# Mutating an antibody Fv against a Bacillaceae PTS protein

The site posed a problem of mixed charge. Lysines and glutamates lay side by side on its helices, next to a loop with little hydrophobic surface, so a charged side chain suited to one residue risked repelling the next. The target was a phosphotransferase system (PTS) protein from Bacillaceae, or possibly one domain of it. All structures and binding effects described here were computed, and none was measured.

Target sequence: MKNILLACSSGMSTSLLVTKMEEVAKEQGIEVNIWAVGQDKAQTEMEKADVLLIGPQMRFMKKKFEKMASEYNLPLDVIDPVAYGRVDGKAVLNKALELIGD

Starting Fv: VH: EVQLQQSGPGLVKPSQTLSLTCAISGDSIDKRGVNWNWIRQSPSRGLEWLGRTLYSSDWLNDYAVSVKSRITINPDTSKNQFSLQLNSVTPEDTAVYYCARKGRSRKKGGGARSFDVWGQGTMVTVSS VL: QAVVTQPASVSGSPGQSITISCTGTSSDVGGLNFVSWYQQHPGKAPKLIIYEVSKRPSGISYRFSGSKSGNTASLTISGLQAEDEANYYCSSLPSTGSFGGGTKVTVL

Modelled complex:
């Protein structure tokens, strides 16, 4: 089970991205748990995660999240804005898996 | 195989700066989700974490409160190594100093979120 | 900042099982699954033997096992051997690098 946390604003684009990522994971035979939280809940959810992906709209939070995530040794990056806008579940999932590593 | 090789002098005079280097082979110092640590050990205090450096979009450093006014840890990506500088040392800084990686591997047999690779240790004596 | 507590020493005879405790709080040992254990022989660097409460890195004997209950993690060494005589340290997240005070294991 790979736990993938998204720090994004909630909405149809985020929900659709999660769905597309789950579809790709199923096709690849990878067990995933993917959820999204807003800025206020990100820190409390980090302990459950294997990777944090930051929505492009929250890019300004990257350094703050890096500091929080370092306590949990949690890898993170900002989602590529092109992949986010295209709802490219494969690109975003692959980035998450690359960051988890191994 | 990831290995950490320490170097630096083992004798430092009081009030001077302790300076050590840890060279990394088999991994990259800028690998995301991994952090690079200095830990020291003395009979009176046991294992004591001093600080770390890690790369995400930029370099992030965290230092133990007990030393934060005197410590600097610098990454050097061109040499794939990181250093420890501890200013204004006293005999209480006499210890064995270790560098260590805190890894992220969740694969079977890994060491995620733990100090999974250690340098060989450097005995540093602070004495006139 | 998490602080974990270990007994100073534990002893046992060859072939016996011993257990070393690591007591923290509900916000670290109790609430998270990130307890690690390190073995250190004299003059050597520490060696990771247990991570994430109960997992063994490659090359670590099945005689070493980890568990937790409430706010206390435990390292159990079964089939105690002379080579197990060493110092043992625990650590837990979310503290950045806090270690217990260490436990000296003596094989009688």
């Amino acid at each position: 089970m790979k736990n993938i946390l998204l720090a994004c604003s909630s909405g149809m684009s985020t929900s659709l991205l999660v769905t597309k990522m789950e579809e790709v994971a199923k096709e690849q035979g990878i067990e995933v748990n993917i959820w999204a939280v807003g800025q206020d809940k990100a820190q409390t959810e980090m302990e459950k995660a294997d990777v944090l992906l930051i929505g492009p709209q929250m890019r300004f939070m990257k350094k703050k999240f890096e500091k929080m995530a370092s306590e949990y040794n949690l890898p993170l990056d900002v989602i590529d804005p092109v992949a986010y806008g295209r709802v490219d579940g494969k690109a975003v999932l692959n980035k998450a898996l690359e960051l988890i590593g191994d | 195989e990831v290995q950490l090789q320490q170097s630096g002098p083992g004798l430092v005079k009081p009030s001077q700066t302790l300076s050590l280097t840890c060279a990394i082979s088999g991994d990259s110092i800028d690998k995301r989700g991994v952090n690079w640590n200095w830990i020291r050990q003395s009979p009176s205090r046991g294992l004591e974490w001093l600080g770390r450096t890690l790369y995400s979009s930029d370099w992030l450093n965290d230092y133990a409160v007990s030393v934060k006014s005197r410590i600097t840890i610098n990454p050097d990506t061109s040499k794939n190594q990181f250093s420890l500088q501890l200013n204004s040392v006293t005999p209480e800084d006499t210890a064995v100093y270790y560098c260590a990686r805190k890894g992220r591997s969740r694969k079977k047999g890994g060491g995620a979120r733990s100090f999974d690779v250690w340098g060989q240790g450097t005995m540093v004596t602070v004495s006139s | 900042q998490a602080v974990v507590t270990q007994p100073a020493s534990v002893s046992g005879s060859p072939g016996q099982s011993i257990t070393i405790s690591c007591t923290g709080t509900s916000s670290d040992v109790g609430g998270l699954n990130f307890v690690s254990w390190y073995q250190q022989h004299p003059g050597k660097a520490p060696k990771l033997i247990i991570y994430e409460v109960s997992k063994r890195p490659s090359g670590i004997s099945y005689r070493f096992s980890g568990s937790k209950s409430g706010n206390t993690a435990s390292l159990t060494i079964s089939g105690l051997q002379a080579e197990d005589e060493a110092n043992y340290y625990c650590s837990s997240l979310p503290s950045t690098g806090s270690f217990g005070g260490g436990t000296k294991v003596t094989v009688l």

HC and LC denote the antibody's heavy and light chains, each numbered sequentially. A script chose the mutations, and each candidate was compared with the parent sequence, the best design up to that point. The starting Fv could not be placed reliably on the target.

## HC Leu54Phe

According to the model, HC Leu54Phe probably enhanced recognition of the target. The complex now had a credible geometry, with the new CDR-H2 ring resting against target Ser70. A small helical residue leaves room for a flat aromatic group, which may explain the gain, although no reliable leucine contacts were available for comparison. The mutation was carried forward.

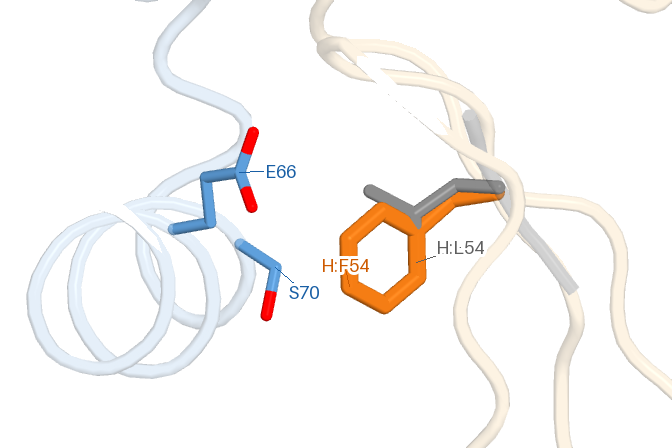
HC Leu54Phe is shown near target Glu66 and Ser70, with the old side chain in gray, the new one in orange and target residues in blue. In every panel, a dashed line is a polar contact in that particular model; a bond that most other predictions lack is treated as absent in the text.

## HC Ser56Glu, Leu60Met and Gly103Glu with LC Asn33Gly

Introducing HC Ser56Glu, Leu60Met and Gly103Glu with LC Asn33Gly produced a far weaker predicted binder, with no dependable binding geometry. In the parent sequence, HC Ser56 had hydrogen-bonded to target Glu66, HC Leu60 had lain against target Lys63 and Glu66, and HC Gly103 had grazed target Asn73. LC Asn33 had hydrogen-bonded to target Glu47. Placing a carboxylate beside Glu66 and removing the amide that served Glu47 were both plausible liabilities, but their effects could not be separated. The candidate was discarded.

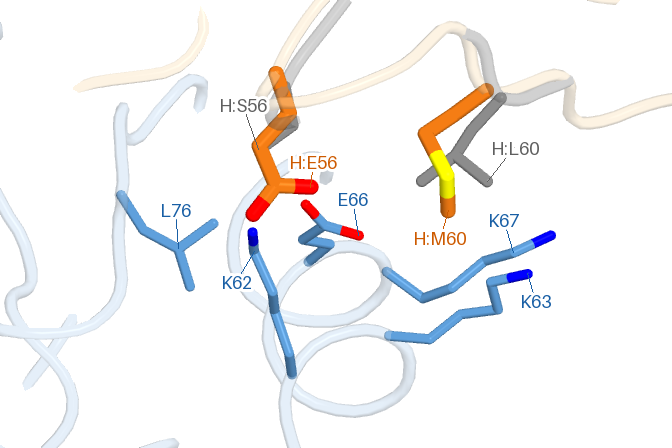
HC Ser56Glu and Leu60Met are overlaid on the earlier design's pose, beside target Lys62, Lys63, Glu66, Lys67 and Leu76.

## HC Gly33Val with LC Thr96Ser

With HC Gly33Val and LC Thr96Ser in place, predicted binding was stronger than for the parent sequence. The CDR-H1 valine kept glycine's backbone hydrogen bond to target Asn73 and added packing against Asn73, Leu74 and Pro75, a loop well suited to a compact nonpolar group. LC Ser96 gave up threonine's marginal contact with target Glu71.

Elsewhere, HC Lys102 formed a salt bridge with target Glu71, LC Leu93 settled against that glutamate, and HC Arg113 reached the target Glu47 backbone. HC Arg32 lost both a salt bridge to target Asp77 and an unfavorable approach to target Lys95. This candidate could not apportion the credit, and both mutations were retained.

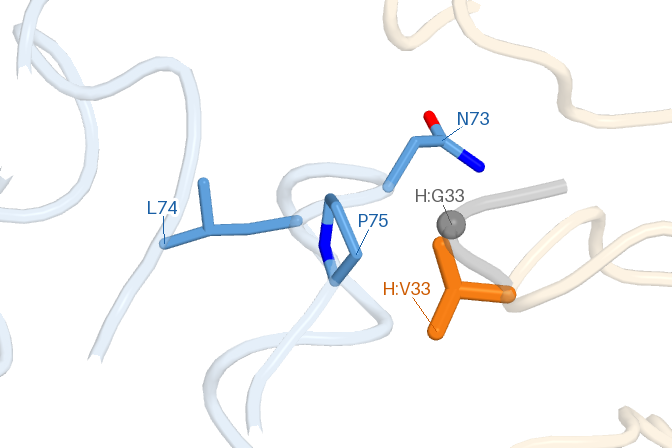
HC Gly33Val is shown with target Asn73, Leu74 and Pro75.

## HC Gly103Ser

The model indicated that HC Gly103Ser probably improved recognition. Like the glycine, this CDR-H3 serine only brushed target Asn73, while HC Arg113 lost its bond to the target Glu47 backbone. The contacts therefore did not explain the gain, though serine may have restricted a flexible loop. It joined the parent sequence.

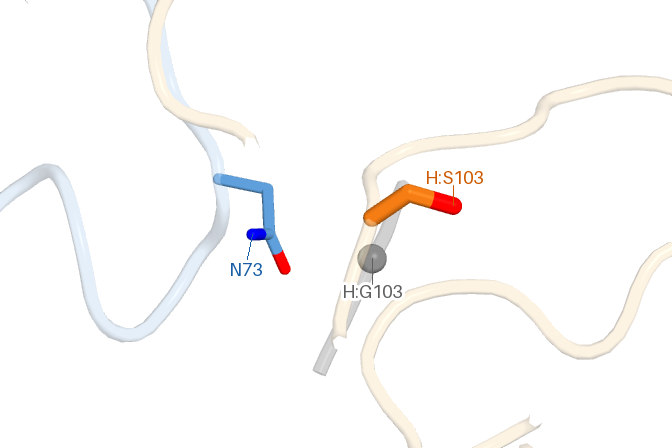
HC Gly103Ser is shown beside target Asn73.

## HC Arg52Leu, Lys102Leu, Ser103Tyr and Arg113Gln

Substituting HC Arg52Leu, Lys102Leu, Ser103Tyr and Arg113Gln left the Fv a far weaker binder in the prediction, and its position on the target became uncertain. HC Arg52 and Lys102 had both formed salt bridges with target Glu71. The arginine had also hydrogen-bonded to target Ser70 and the Lys67 backbone, and the lysine to the target Glu71 backbone. HC Arg113 had engaged target Tyr72 through packing and a backbone hydrogen bond.

Leucine can supply neither charge nor side-chain hydrogen bonds, so loss of this network was a likely cause, although the bulky tyrosine near target Asn73 may have contributed. None of these mutations was kept.

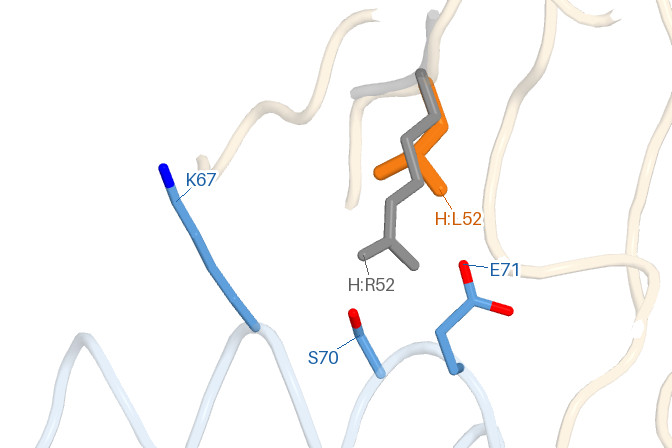
HC Arg52Leu is superimposed on the earlier design's pose, with target Lys67, Ser70 and Glu71.

## HC Asn35Tyr

With HC Asn35Tyr in place, modelled binding was far weaker than for the parent sequence. The CDR-H1 asparagine had made only light contact with target Ser70 and Asn73, yet the tyrosine candidate could not be positioned with confidence. The ring was presumably too large for this space, suggesting that even a lightly contacting position could be tightly constrained. Asparagine was retained.

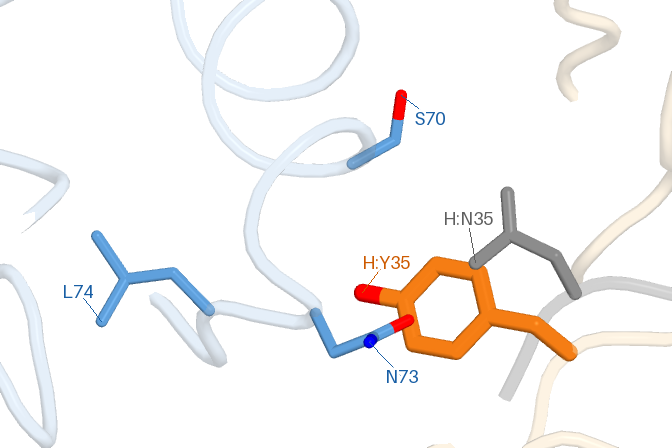
HC Asn35Tyr is shown with target Ser70, Asn73 and Leu74.

## HC Val33Gly, Ser103Gly and Lys108Pro with LC Phe34Tyr

In the model, HC Val33Gly, Ser103Gly and Lys108Pro with LC Phe34Tyr probably impaired recognition severely. Both glycines made backbone hydrogen bonds to target Asn73, but the valine's packing on the target loop disappeared. HC position 108 had no persistent contact in either form. LC Tyr34 gained a hydrogen bond to the target Glu47 backbone while losing phenylalanine's contact with target Tyr72.

HC Arg52 also slipped from target Lys67 and lost its packing on Glu71, and HC Arg106 lost a salt bridge to target Asp102. New bonds from HC Arg113 to the target backbone evidently did not compensate. Reversing earlier accepted mutations may have accounted for part of the decline, and the candidate was rejected.

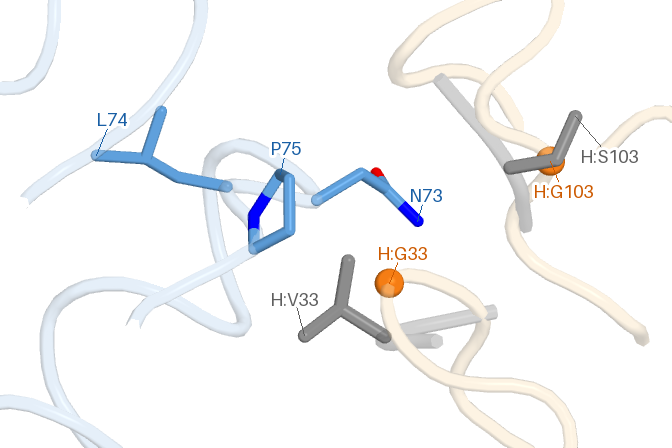
HC Val33Gly and Ser103Gly are shown with target Asn73, Leu74 and Pro75.

## HC Asp58Glu and Leu60Asp

Exchanging HC Asp58Glu and Leu60Asp together gave a much weaker predicted binder. In CDR-H2, the previously unengaged position 58 formed a salt bridge with target Lys63, while position 60 traded packing on target Lys63 and Glu66 for a salt bridge with Lys67. Meanwhile, HC Lys102 lost its salt bridge to target Glu71, HC Ser57 its hydrogen bond to target Lys62, and HC Arg32 its packing on target Leu99. These losses may have outweighed the new ion pairs, but neither mutation could be blamed individually. The parent sequence stood.

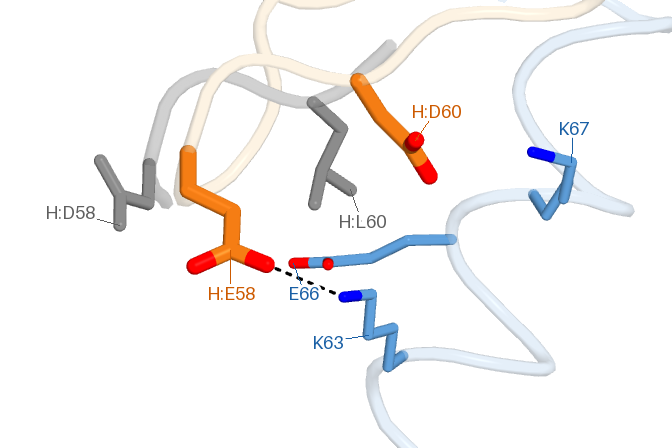
HC Leu60Asp and Asp58Glu are shown with target Lys63, Glu66 and Lys67.

## HC Ser57Asp

With HC Ser57Asp in place, computed binding was about the same as for the parent sequence. This CDR-H2 serine had hydrogen-bonded to both target Lys62 and Glu66, as a hydroxyl can. Aspartate formed a salt bridge with Lys62 but lay close to target Glu66 and Asp77, so attraction and repulsion plausibly cancelled. Serine was kept.

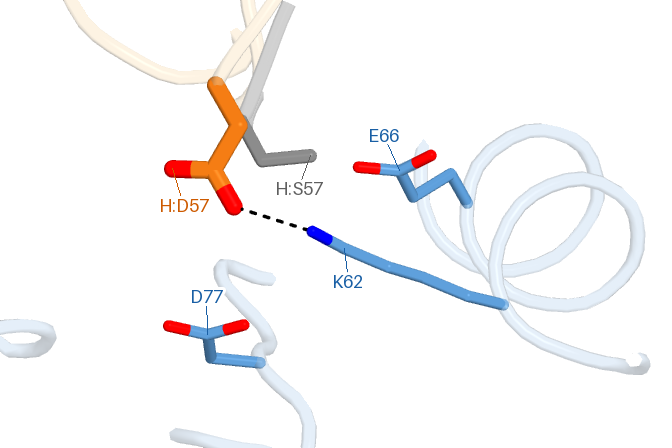
HC Ser57Asp is shown among target Lys62, Glu66 and Asp77.

## HC Leu60Asp and Lys108Pro with LC Gly30Arg and Phe34Leu

The model suggested that HC Leu60Asp and Lys108Pro with LC Gly30Arg and Phe34Leu probably enhanced recognition. HC Asp60 again exchanged leucine's packing for a salt bridge with target Lys67, and HC Pro108 made no lasting contact. In CDR-L1, LC Arg30 grazed target Thr44 and Glu47, while LC Leu34 kept the packing on target Tyr72 but left Glu47.

HC Arg113 shifted its hydrogen bond from the target Tyr72 backbone to that of Glu47, while HC Ser57 and Arg106 lost their links to target Lys62 and Asp102, respectively. All these mutations were carried forward, with none isolated as the cause. Asp60 and Pro108 had each appeared in a rejected candidate, so their effects may have depended on the accompanying changes.

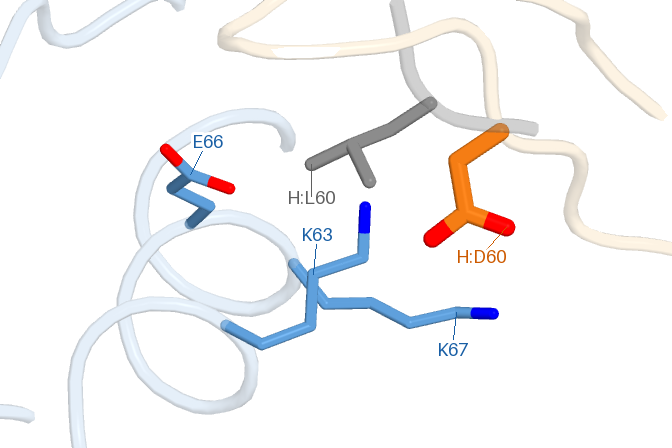
HC Leu60Asp is shown with target Lys63, Glu66 and Lys67.

## HC Ser114Ala

Replacing the serine through HC Ser114Ala gave an Fv expected to bind much like the parent sequence. Neither residue at this CDR-H3 position held a contact with the target, consistent with a dispensable hydroxyl. The mutation was not adopted.

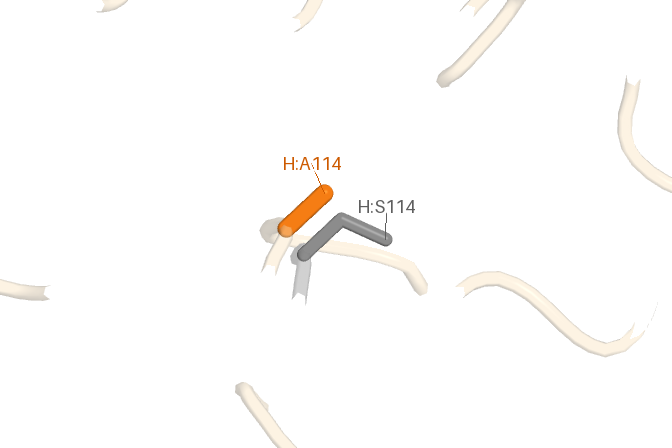
HC Ser114Ala is shown with no target residue near enough to be drawn.

## HC Val33Gly

With HC Val33Gly alone in place, predicted binding was weaker than for the parent sequence. The backbone hydrogen bond to target Asn73 survived, but side-chain packing on Asn73, Leu74 and Pro75 was lost. New contacts from HC Phe54, Ser57 and Lys102 to target Glu66, Lys62 and Asn73, respectively, did not make up the difference. This reversion isolated the valine's contribution, most likely its coverage of the loop, and valine stayed.

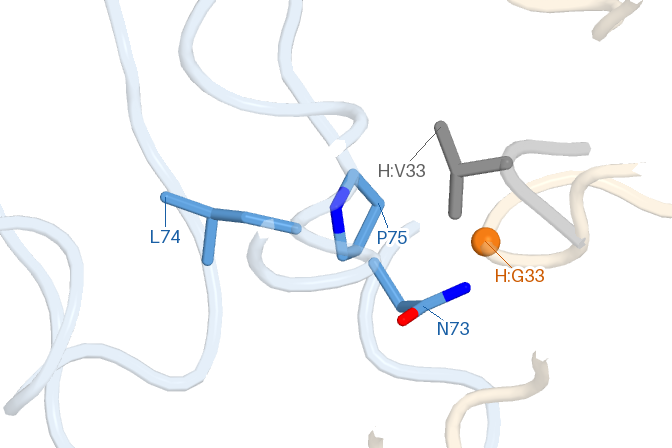
HC Val33Gly is shown against target Asn73, Leu74 and Pro75.

## HC Asp30Asn

By the model's estimate, HC Asp30Asn probably left recognition intact. Neither side chain at this CDR-H1 position engaged the target consistently, so removing the charge apparently mattered little. The parent sequence was unchanged.

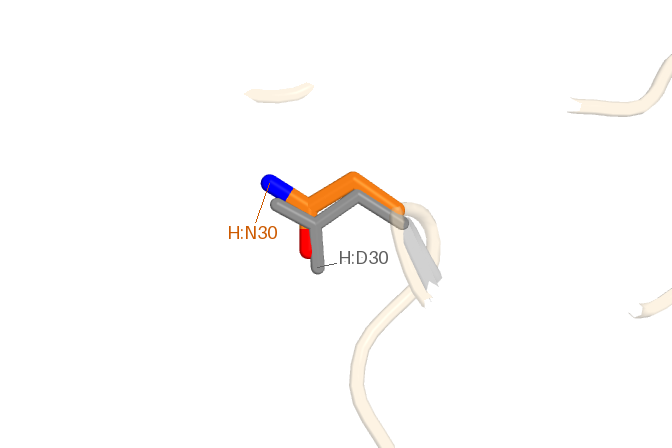
HC Asp30Asn is shown without target residues, none being close enough to draw.

## LC Arg30Gly

Introducing LC Arg30Gly yielded a predicted binder comparable to the parent sequence. The faint contacts with target Thr44 and Glu47 vanished, while LC Leu32 and Leu34 moved against Glu47. HC Arg104 exchanged packing on target Pro75 for a bond to the Ala49 backbone. LC Arg30 thus seemed to have contributed little to the earlier gain, although it remained in the parent sequence.

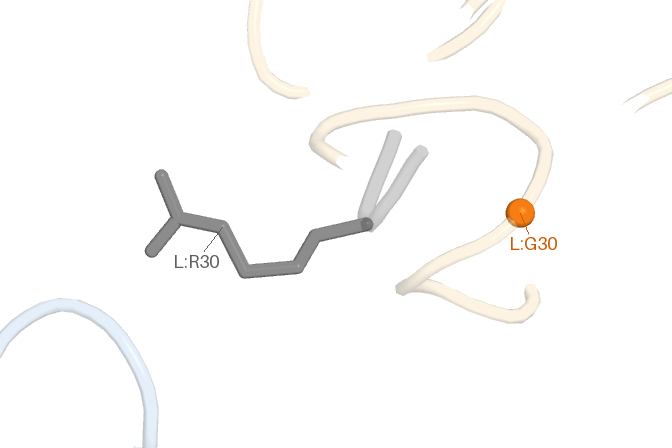
LC Arg30Gly is shown with the old binder laid onto the new pose and no target residue within drawing range.

## HC Asp58Glu with LC Pro57Leu

With HC Asp58Glu and LC Pro57Leu in place, modelled binding roughly matched that of the parent sequence. The longer glutamate turned a glancing contact with target Lys63 into a salt bridge, and HC Arg106 regained target Asp102. LC position 57, in CDR-L2, stayed out of contact. Exposed ion pairs may have gained little over hydration. Because Glu58 and Asp60 coexisted here without penalty, their earlier failure appeared to depend on the background. Neither new mutation was adopted.

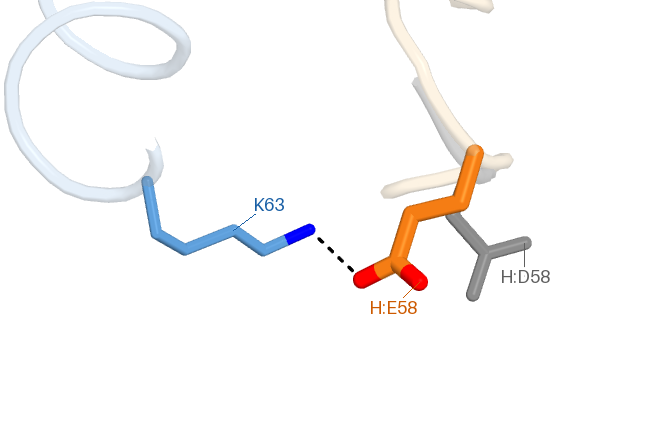
HC Asp58Glu is shown with target Lys63.

## The resulting design and the preferences of the site

The best design carried HC Gly33Val, Leu54Phe, Leu60Asp, Gly103Ser and Lys108Pro, with LC Gly30Arg, Phe34Leu and Thr96Ser. It was predicted to bind far better than the starting Fv, with moderate confidence in the interface.

Final Fv: VH: EVQLQQSGPGLVKPSQTLSLTCAISGDSIDKRVVNWNWIRQSPSRGLEWLGRTFYSSDWDNDYAVSVKSRITINPDTSKNQFSLQLNSVTPEDTAVYYCARKSRSRKPGGGARSFDVWGQGTMVTVSS VL: QAVVTQPASVSGSPGQSITISCTGTSSDVRGLNLVSWYQQHPGKAPKLIIYEVSKRPSGISYRFSGSKSGNTASLTISGLQAEDEANYYCSSLPSSGSFGGGTKVTVL

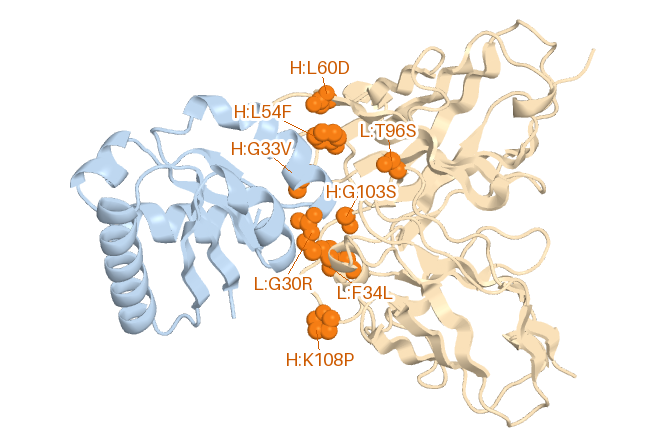
The final complex is shown with the target in pale blue, the binder in pale orange and side chains that differ from the start as orange spheres.

The predictions favored an interface centered on target residues 66 to 75. Single mutations supported valine at HC 33 against the Asn73–Pro75 loop, phenylalanine at HC 54 over target Ser70, serine over glycine at HC 103, and a small amide at HC 35.

Other preferences rested on contacts and combined mutations. Basic side chains suited HC 52 and 102 at target Glu71, HC 104 near target Pro75 and Ile100, HC 106 at target Asp50, and HC 113 at target Glu47 and Tyr72. Serines at HC 56 and 57 served target Glu66, and aspartate at HC 60 paired with target Lys67. LC Asn33 supplied a hydrogen bond to target Glu47, and LC Leu34 nonpolar cover for target Tyr72.

The predictions argued against a bulky ring at HC 35, glycine at HC 33 and wholesale removal of the basic residues. Acids at HC 56 or 57, beside target Glu66, brought no predicted benefit, and added salt bridges to the target's lysines were not by themselves a dependable route to improvement.